Designing an antibody Fv against a Prunus prenyltransferase subunit

The target is protein farnesyltransferase/geranylgeranyltransferase type-1 subunit alpha from Prunus, and the sequence used may cover just one domain. The site is a patch of helices and neighbouring loops that mixes hydrophobic and charged side chains.

Target sequence: MDSDEEQEWVPFKNRPEWSDVVPVEQDDGPNPVVPIAYKEEFTETMNYFRALYRADERSPRALQLTTEAIKLNSGNYTVWHFRRLILKTLSADLQNELDFTEDIAKANSKNYQL

Starting antibody Fv: VH: QVQLQESGPGLVKPSETLSLTCTVSGGSLTNANYGWGWIRQPPGKGLEWIGSILGLTLTIYNPSLKSRVTISVDTSKNQFSLKMNSMTAADTAVYYCARLKVLRPKESPSRVSVYLDYWGQGTLVTVSS VL: QSALTQPPSVSGAPGQRVAISCTGSSADIDEDNLFHWYQQLPRTAPKLLIYGSNKRASGVPDRFSGSQSGTSASLVITGLQPEDEADYFCQSQIGDSTIVVFGTGTKVTVL

Modelled complex:
Amino acid sequence: MDSDEEQEWVPFKNRPEWSDVVPVEQDDGPNPVVPIAYKEEFTETMNYFRALYRADERSPRALQLTTEAIKLNSGNYTVWHFRRLILKTLSADLQNELDFTEDIAKANSKNYQL
Amino acid sequence: QVQLQESGPGLVKPSETLSLTCTVSGGSLTNANYGWGWIRQPPGKGLEWIGSILGLTLTIYNPSLKSRVTISVDTSKNQFSLKMNSMTAADTAVYYCARLKVLRPKESPSRVSVYLDYWGQGTLVTVSS
Amino acid sequence: QSALTQPPSVSGAPGQRVAISCTGSSADIDEDNLFHWYQQLPRTAPKLLIYGSNKRASGVPDRFSGSQSGTSASLVITGLQPEDEADYFCQSQIGDSTIVVFGTGTKVTVL
């Protein structure tokens, strides 16, 4: 995450290829007990994830979205579940997914599994 | 308008590795709605899909070629590449790069169909000693 | 054998109707798989003609039409023109995968 200092995250709302998606905000209920200050990147990524997940859109862009979401939080079971459905639909090579999982494990050493 | 152009050697010796590059202009490789693929055509014969990359990281290969093919992407140059090991005379062909588009049927959202909406001009690769 | 079989050639006089079949092997082609078609003029790259079994690509004249029945597809050219003389390839996918397969190709000759 500090190795690619030239890489700059572009909000999904500014990506023209995502202009057809209406992001879905998290349902925290009307009065959450403690507001949690999320990074803008995580909040927007999950808003777009919810939109594609509800639509069951198993597309190449959905695969990329799950990649970005997992890099921000690799412990979200629902994101991994949807990713596996997308990979099945796209006929993914298991070696590519093993490589991705290994990279995530290296980034999260010791404490996180999915 | 998106344009694709193949580049690489026109002559490869038997048993050596073919390395081709496709340069994309008028569009971005990082657009997640598209894929990028390689197709070949032996002289006077039909089309054979070699492999594709979807979402920049997901490669899918023709099972008959998978053991000797690698497709990779260089987003900084807006290029994607083909490497094919252990070339033989049977691999002599025109090699095309192409952009893939994904069609998602509303009535079958767990299915996708892919087609190739833009093709490069092709480059002849001859395998000869 | 090939997963998608086309006749090697068809011919017609200008103004006539020709049809090109694309017969999918039931072992390889799922009934839910869509078909796409490409036109390859002599010594040129293929060009998308029909996608999603029946939709014309941009700039394709309406004399070209596609259809699908089960695991087979058909391309029809009505009002055949001399510039339609080319090779035509159908394309689909193996099973429920994204493994791409092309048909054997059909040369259309305008008499």

All structures and binding outcomes here are computed predictions, with no affinity measurements behind them. Numbering runs sequentially along each chain and follows no antibody scheme. Binder residues are marked heavy or light, and all others belong to the target. Each variant is built on and compared with the current lead, the best design up to that point.

1. Q: What does heavy Ser110Gly do in CDR-H3? A: It comes out ahead of the starting design in the prediction and becomes the current lead. Serine and glycine both hydrogen bond to target Thr89 through their backbone, so that contact needs no hydroxyl. Light Thr98 also gains a hydrogen bond to Ser91. Glycine's flexibility may help the loop settle.

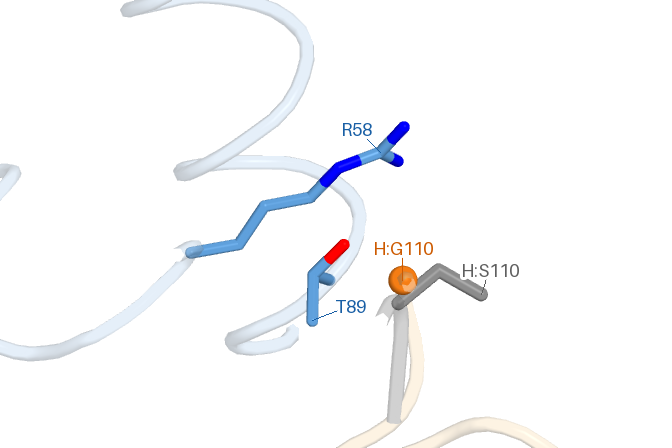
Heavy Ser110Gly is shown with the old side chain in gray, the new residue in orange, and target Arg58 and Thr89 in blue. The close-ups each come from a single predicted structure, whose polar contacts are dashed; some don't hold up in repeat predictions, and the text doesn't count them.

2. Q: How does heavy Ala32Ser fare in CDR-H1? A: Predicted binding is about the same, and alanine stays. The backbone hydrogen bond and packing with target Arg61 survive, while contact with Gln64 is lost. The added hydroxyl finds no new partner.

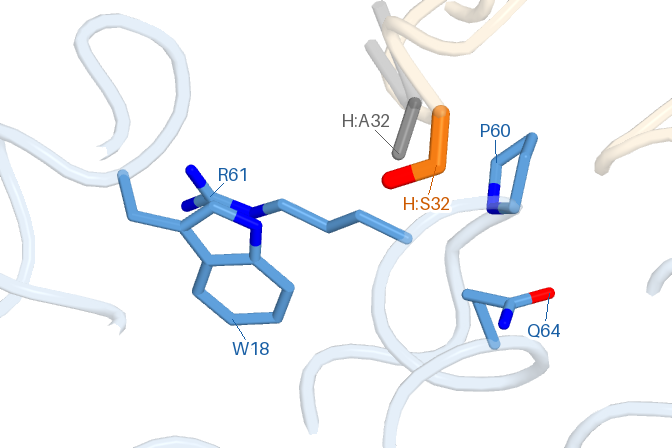
Heavy Ala32Ser is shown with target Trp18, Pro60, Arg61 and Gln64.

3. Q: What happens with heavy Leu58Gly in CDR-H2? A: The variant outperforms the current lead in silico and replaces it. Leucine rests against target Leu63, Leu90 and Ala92, whereas glycine only grazes Leu63 and Ala92. Elsewhere, the heavy Thr30 backbone now hydrogen bonds to Gln64, heavy Leu56 leans on Gln64, and heavy Thr57 hydrogen bonds to Arg83. These gains may outweigh the losses, which also include the contacts of heavy Val112 with Thr89 and light Thr98 with Ser91.

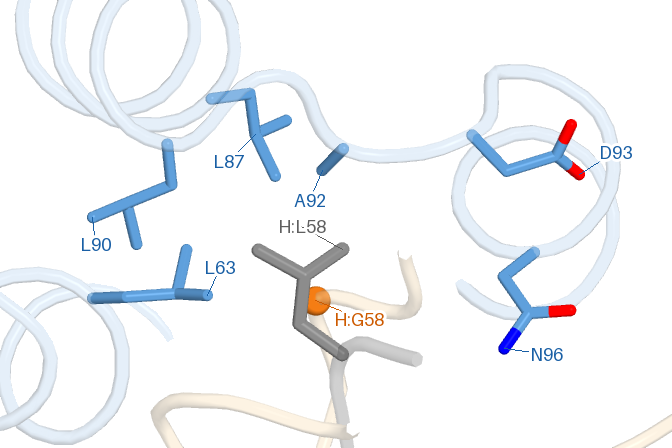
Heavy Leu58Gly is shown with target Leu63, Leu87, Leu90 and Ala92.

4. Q: What comes of heavy Leu54Tyr/Ile60Met/Tyr61Asn, all in CDR-H2? A: This is expected to be a much weaker binder and is dropped. In the current lead, heavy Leu54 touches target Pro60 and Leu90, heavy Ile60 touches Ser91, and heavy Tyr61 lies against Asp93. The variant cannot be placed reliably on the target, so its contacts offer no explanation and no single swap can be blamed.

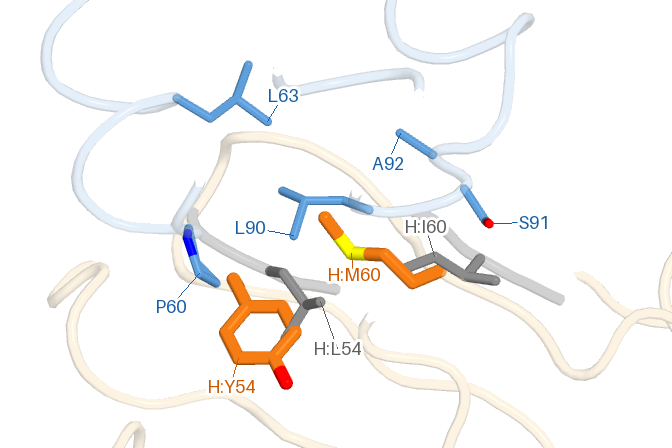
Heavy Leu54Tyr/Ile60Met is shown with target Pro60, Leu63, Leu90, Ser91 and Ala92.

5. Q: What about heavy Asn33Asp/Leu54Tyr/Gly58Leu, across CDR-H1 and CDR-H2? A: It is expected to be a stronger binder, and all three swaps enter the current lead. Heavy Asp33 brushes target Glu17, as asparagine does, and also Arg61. Heavy Tyr54 keeps the Pro60 contact but gives up Leu90, and the restored heavy Leu58 nestles against Pro60, Leu63 and Ala92. The binder shifts position: heavy Arg104 forms a salt bridge with Asp20, heavy Thr57 trades Arg83 for Asn96, and heavy Thr30 and heavy Leu56 release Gln64. Leucine may suit this new arrangement better than the old one, but the credit belongs to the combination.

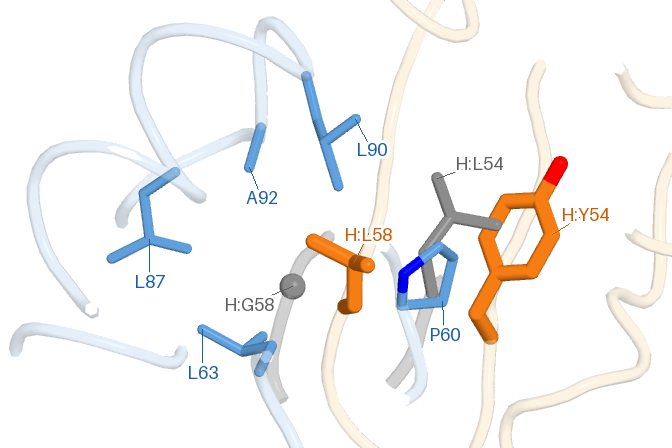
Heavy Leu54Tyr/Gly58Leu is shown with target Pro60, Leu63, Leu87, Leu90 and Ala92.

6. Q: How does heavy Ala32Ser behave in this new setting? A: It again comes out level in the prediction and is not kept. Alanine touches target Pro60, Arg61 and Gln64, while serine retains only Arg61, which suggests the other contacts contribute little here.

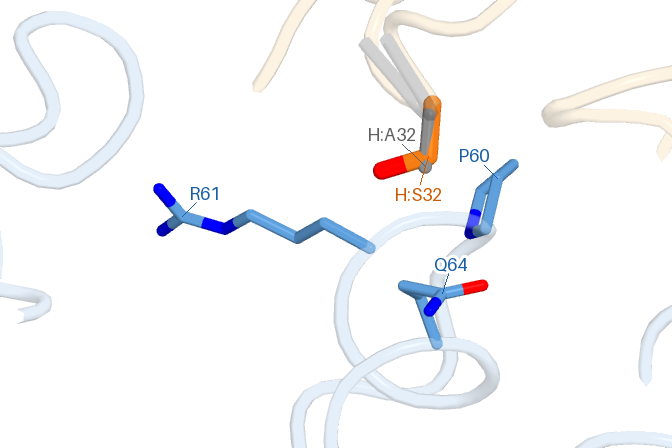
Heavy Ala32Ser is shown with target Pro60, Arg61 and Gln64.

7. Q: What does heavy Gly55Val do in CDR-H2? A: The swap comes out ahead in the prediction and joins the current lead. Glycine has no consistent target contact, but valine reaches Pro60 and Gln64. A small hydrophobic side chain probably covers unused helix surface, making up for the packing lost between heavy Thr57 and Asn96.

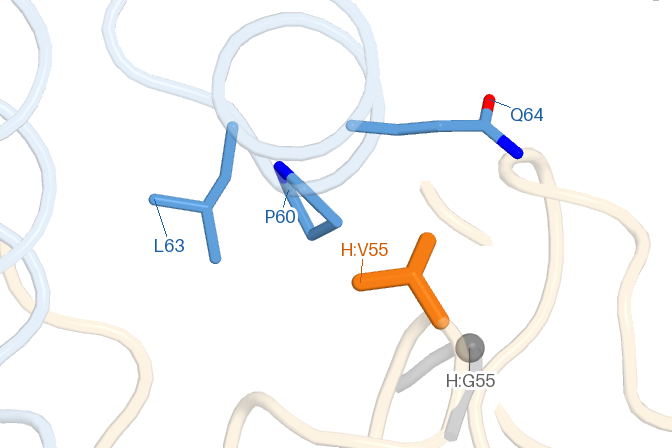
Heavy Gly55Val is shown with target Pro60, Leu63 and Gln64.

8. Q: And heavy Thr57Ile, in the same loop? A: It underperforms badly in silico, so threonine stays. The backbone hydrogen bond to target Asn96 disappears, and isoleucine lies against Pro60, Leu63 and Gln64. Heavy Val55 loses Pro60 and Gln64, suggesting that the two side chains compete for one surface, and heavy Asp33 loses Glu17. New contacts elsewhere, including a salt bridge from heavy Lys66 to Asp93, do not compensate.

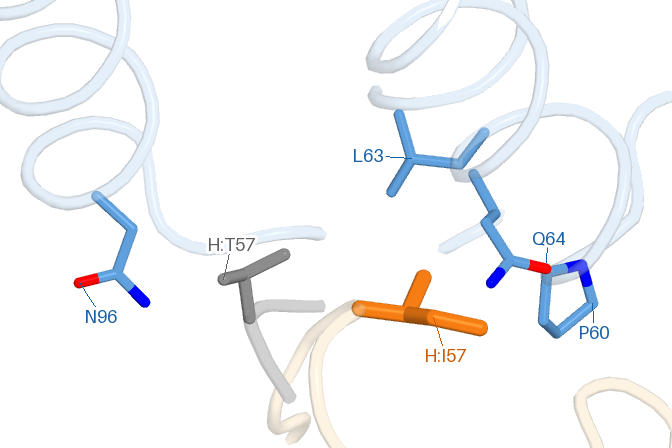
Heavy Thr57Ile is shown with target Pro60, Leu63, Gln64 and Asn96.

9. Q: What follows from heavy Thr59Ile/Ile60Leu/Gly110Asn, in CDR-H2 and CDR-H3? A: The variant comes out behind in the prediction and is set aside. Heavy Ile59 preserves the backbone hydrogen bond with target Asp93, and heavy Leu60 still touches Ser91. Heavy Gly110 by now pairs with the backbone of Arg58, a hydrogen bond that asparagine exchanges for packing against Asp56. That is a plausible cost, though the swap is not tested alone.

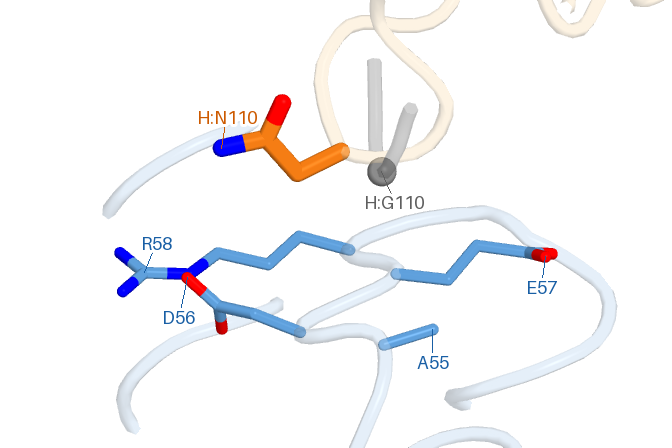
Heavy Gly110Asn is shown with target Ala55, Asp56, Glu57 and Arg58.

10. Q: How does heavy Leu58Ile fare in CDR-H2? A: A far weaker binder is expected, and leucine remains. Isoleucine holds on to target Pro60 and Leu63 but misses Ala92, which heavy Ile60 picks up. Heavy Val55 loses Pro60 and light Ser97 loses Leu90. Since glycine does well here in an earlier setting, the trouble may be less about lost contact than about branching near the backbone, which could disturb the neighbours' fit.

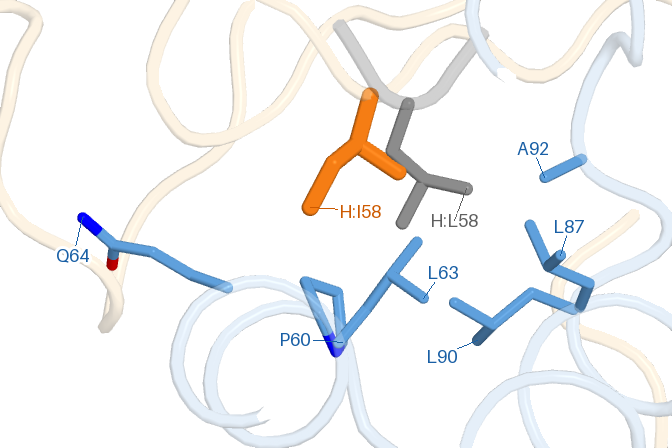
Heavy Leu58Ile is shown with target Pro60, Leu63, Leu90 and Ala92.

11. Q: What about heavy Ala32Asp/Arg104Asn with light Ile99Asn? A: This variant comes out far behind in the prediction and is discarded. In the current lead, heavy Ala32 and CDR-H3's heavy Arg104 both touch target Arg61, the arginine also bridges to Asp20, and light Ile99 in CDR-L3 touches Ser91. Removing the salt bridge could hurt, but no dependable model of the new complex emerges, so the cause stays open.

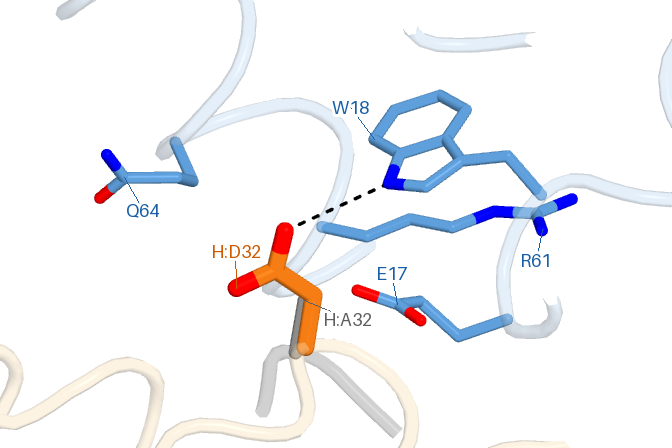
Heavy Ala32Asp is shown with target Glu17, Trp18, Arg61 and Gln64.

12. Q: What happens when heavy Ala32Met/Thr59Tyr is paired with light Ser97Gln? A: The set underperforms by a wide margin in silico and is not kept. Heavy Met32 leaves target Arg61 for Trp18 and Gln64. Heavy Tyr59 keeps the Asp93 backbone bond and adds contact with Asn96, while light Gln97 in CDR-L3 trades packing against Leu90 for a hydrogen bond to Ser91. Heavy Val55 loses Gln64 and heavy Ile60 loses Ser91, so the larger side chains may be displacing established partners.

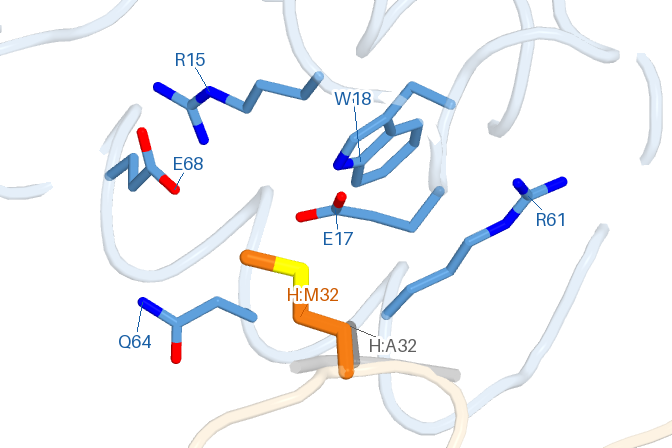
Heavy Ala32Met is shown with target Glu17, Trp18, Arg61 and Gln64.

13. Q: How does heavy Thr59Lys/Arg104Gln with light Thr98Leu compare? A: It is expected to be a weaker binder, and the current lead stands. Heavy Lys59 keeps the backbone bond with target Asp93. Light Leu98 in CDR-L3 still hydrogen bonds to the Leu90 backbone and adds packing against Pro60 and Leu90. Heavy Gln104 only skims Asp20, Glu57 and Arg61. Losing the Asp20 salt bridge may cost more than is gained by removing a positive charge beside Arg61, though the other swaps could contribute.

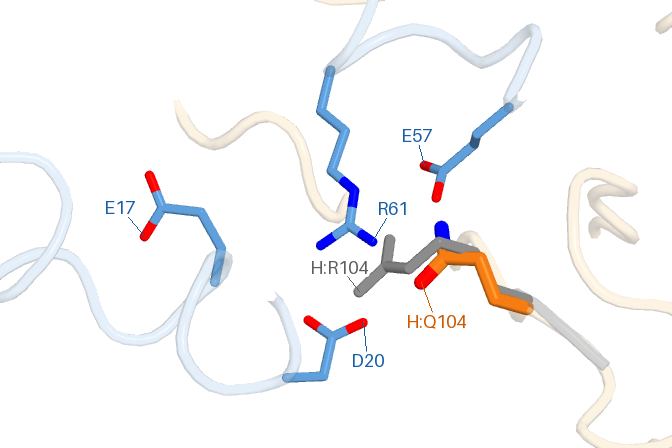
Heavy Arg104Gln is shown with target Glu17, Asp20, Glu57 and Arg61.

14. Q: What does light Asp96Lys do in CDR-L3? A: It roughly ties in silico, so aspartate stays. Aspartate rests on target Thr89, while lysine makes only glancing contact with Thr89 and Leu90. Neither forms a salt bridge with the target, which may explain why reversing the charge matters so little.

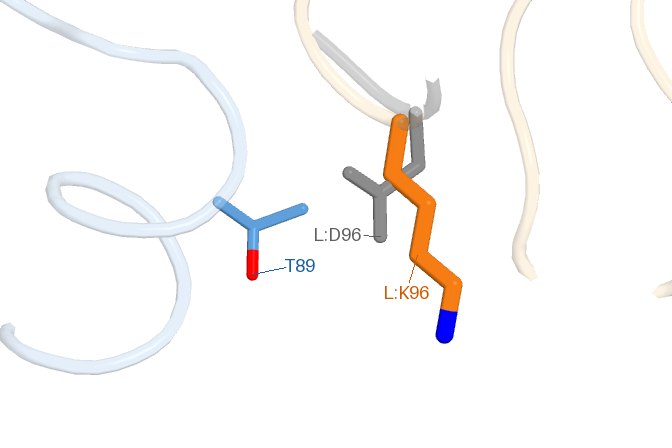
Light Asp96Lys is shown with target Thr89.

The best design overall is variant 7, which carries heavy Asn33Asp/Leu54Tyr/Gly55Val/Ser110Gly relative to the start. It is expected to be a much stronger binder than the starting Fv, and its interface is predicted with confidence.

Final design: VH: QVQLQESGPGLVKPSETLSLTCTVSGGSLTNADYGWGWIRQPPGKGLEWIGSIYVLTLTIYNPSLKSRVTISVDTSKNQFSLKMNSMTAADTAVYYCARLKVLRPKESPGRVSVYLDYWGQGTLVTVSS VL: QSALTQPPSVSGAPGQRVAISCTGSSADIDEDNLFHWYQQLPRTAPKLLIYGSNKRASGVPDRFSGSQSGTSASLVITGLQPEDEADYFCQSQIGDSTIVVFGTGTKVTVL

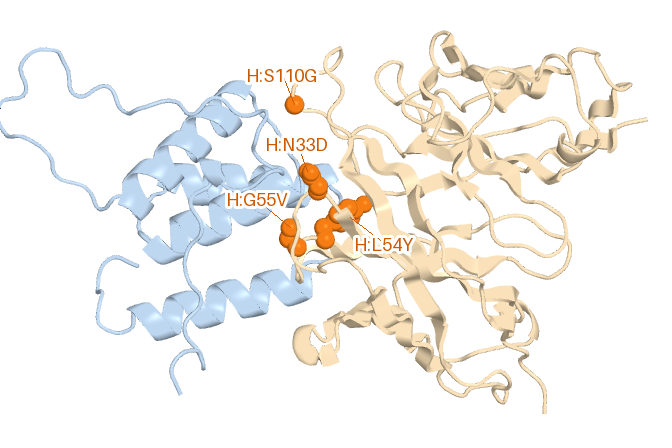
The final complex is shown with the target in pale blue, the binder in pale orange, and side chains that differ from the start as orange spheres.

What does this target want from a binder? The predictions favor a CDR-H2 that fits closely over target Pro60, Leu63, Gln64 and Ala92, using a small hydrophobic residue at heavy 55, leucine at heavy 58 in the final arrangement, and tyrosine at heavy 54, which is supported only in combination. Backbone hydrogen bonds surround this patch, linking heavy Thr57 to Asn96, heavy Thr59 to Asp93, and light Thr98 to Leu90. The predictions also favor glycine at heavy 110 and, on the evidence of combined swaps, a small residue at heavy 32 and an arginine at heavy 104 that reaches Asp20. Either charge is tolerated at light 96.

The clearest things to avoid are isoleucine at heavy 57 or heavy 58 and, more tentatively, larger side chains that take over a neighbour's contacts. In these predictions, new contacts often fail to make up for disturbing the existing fit.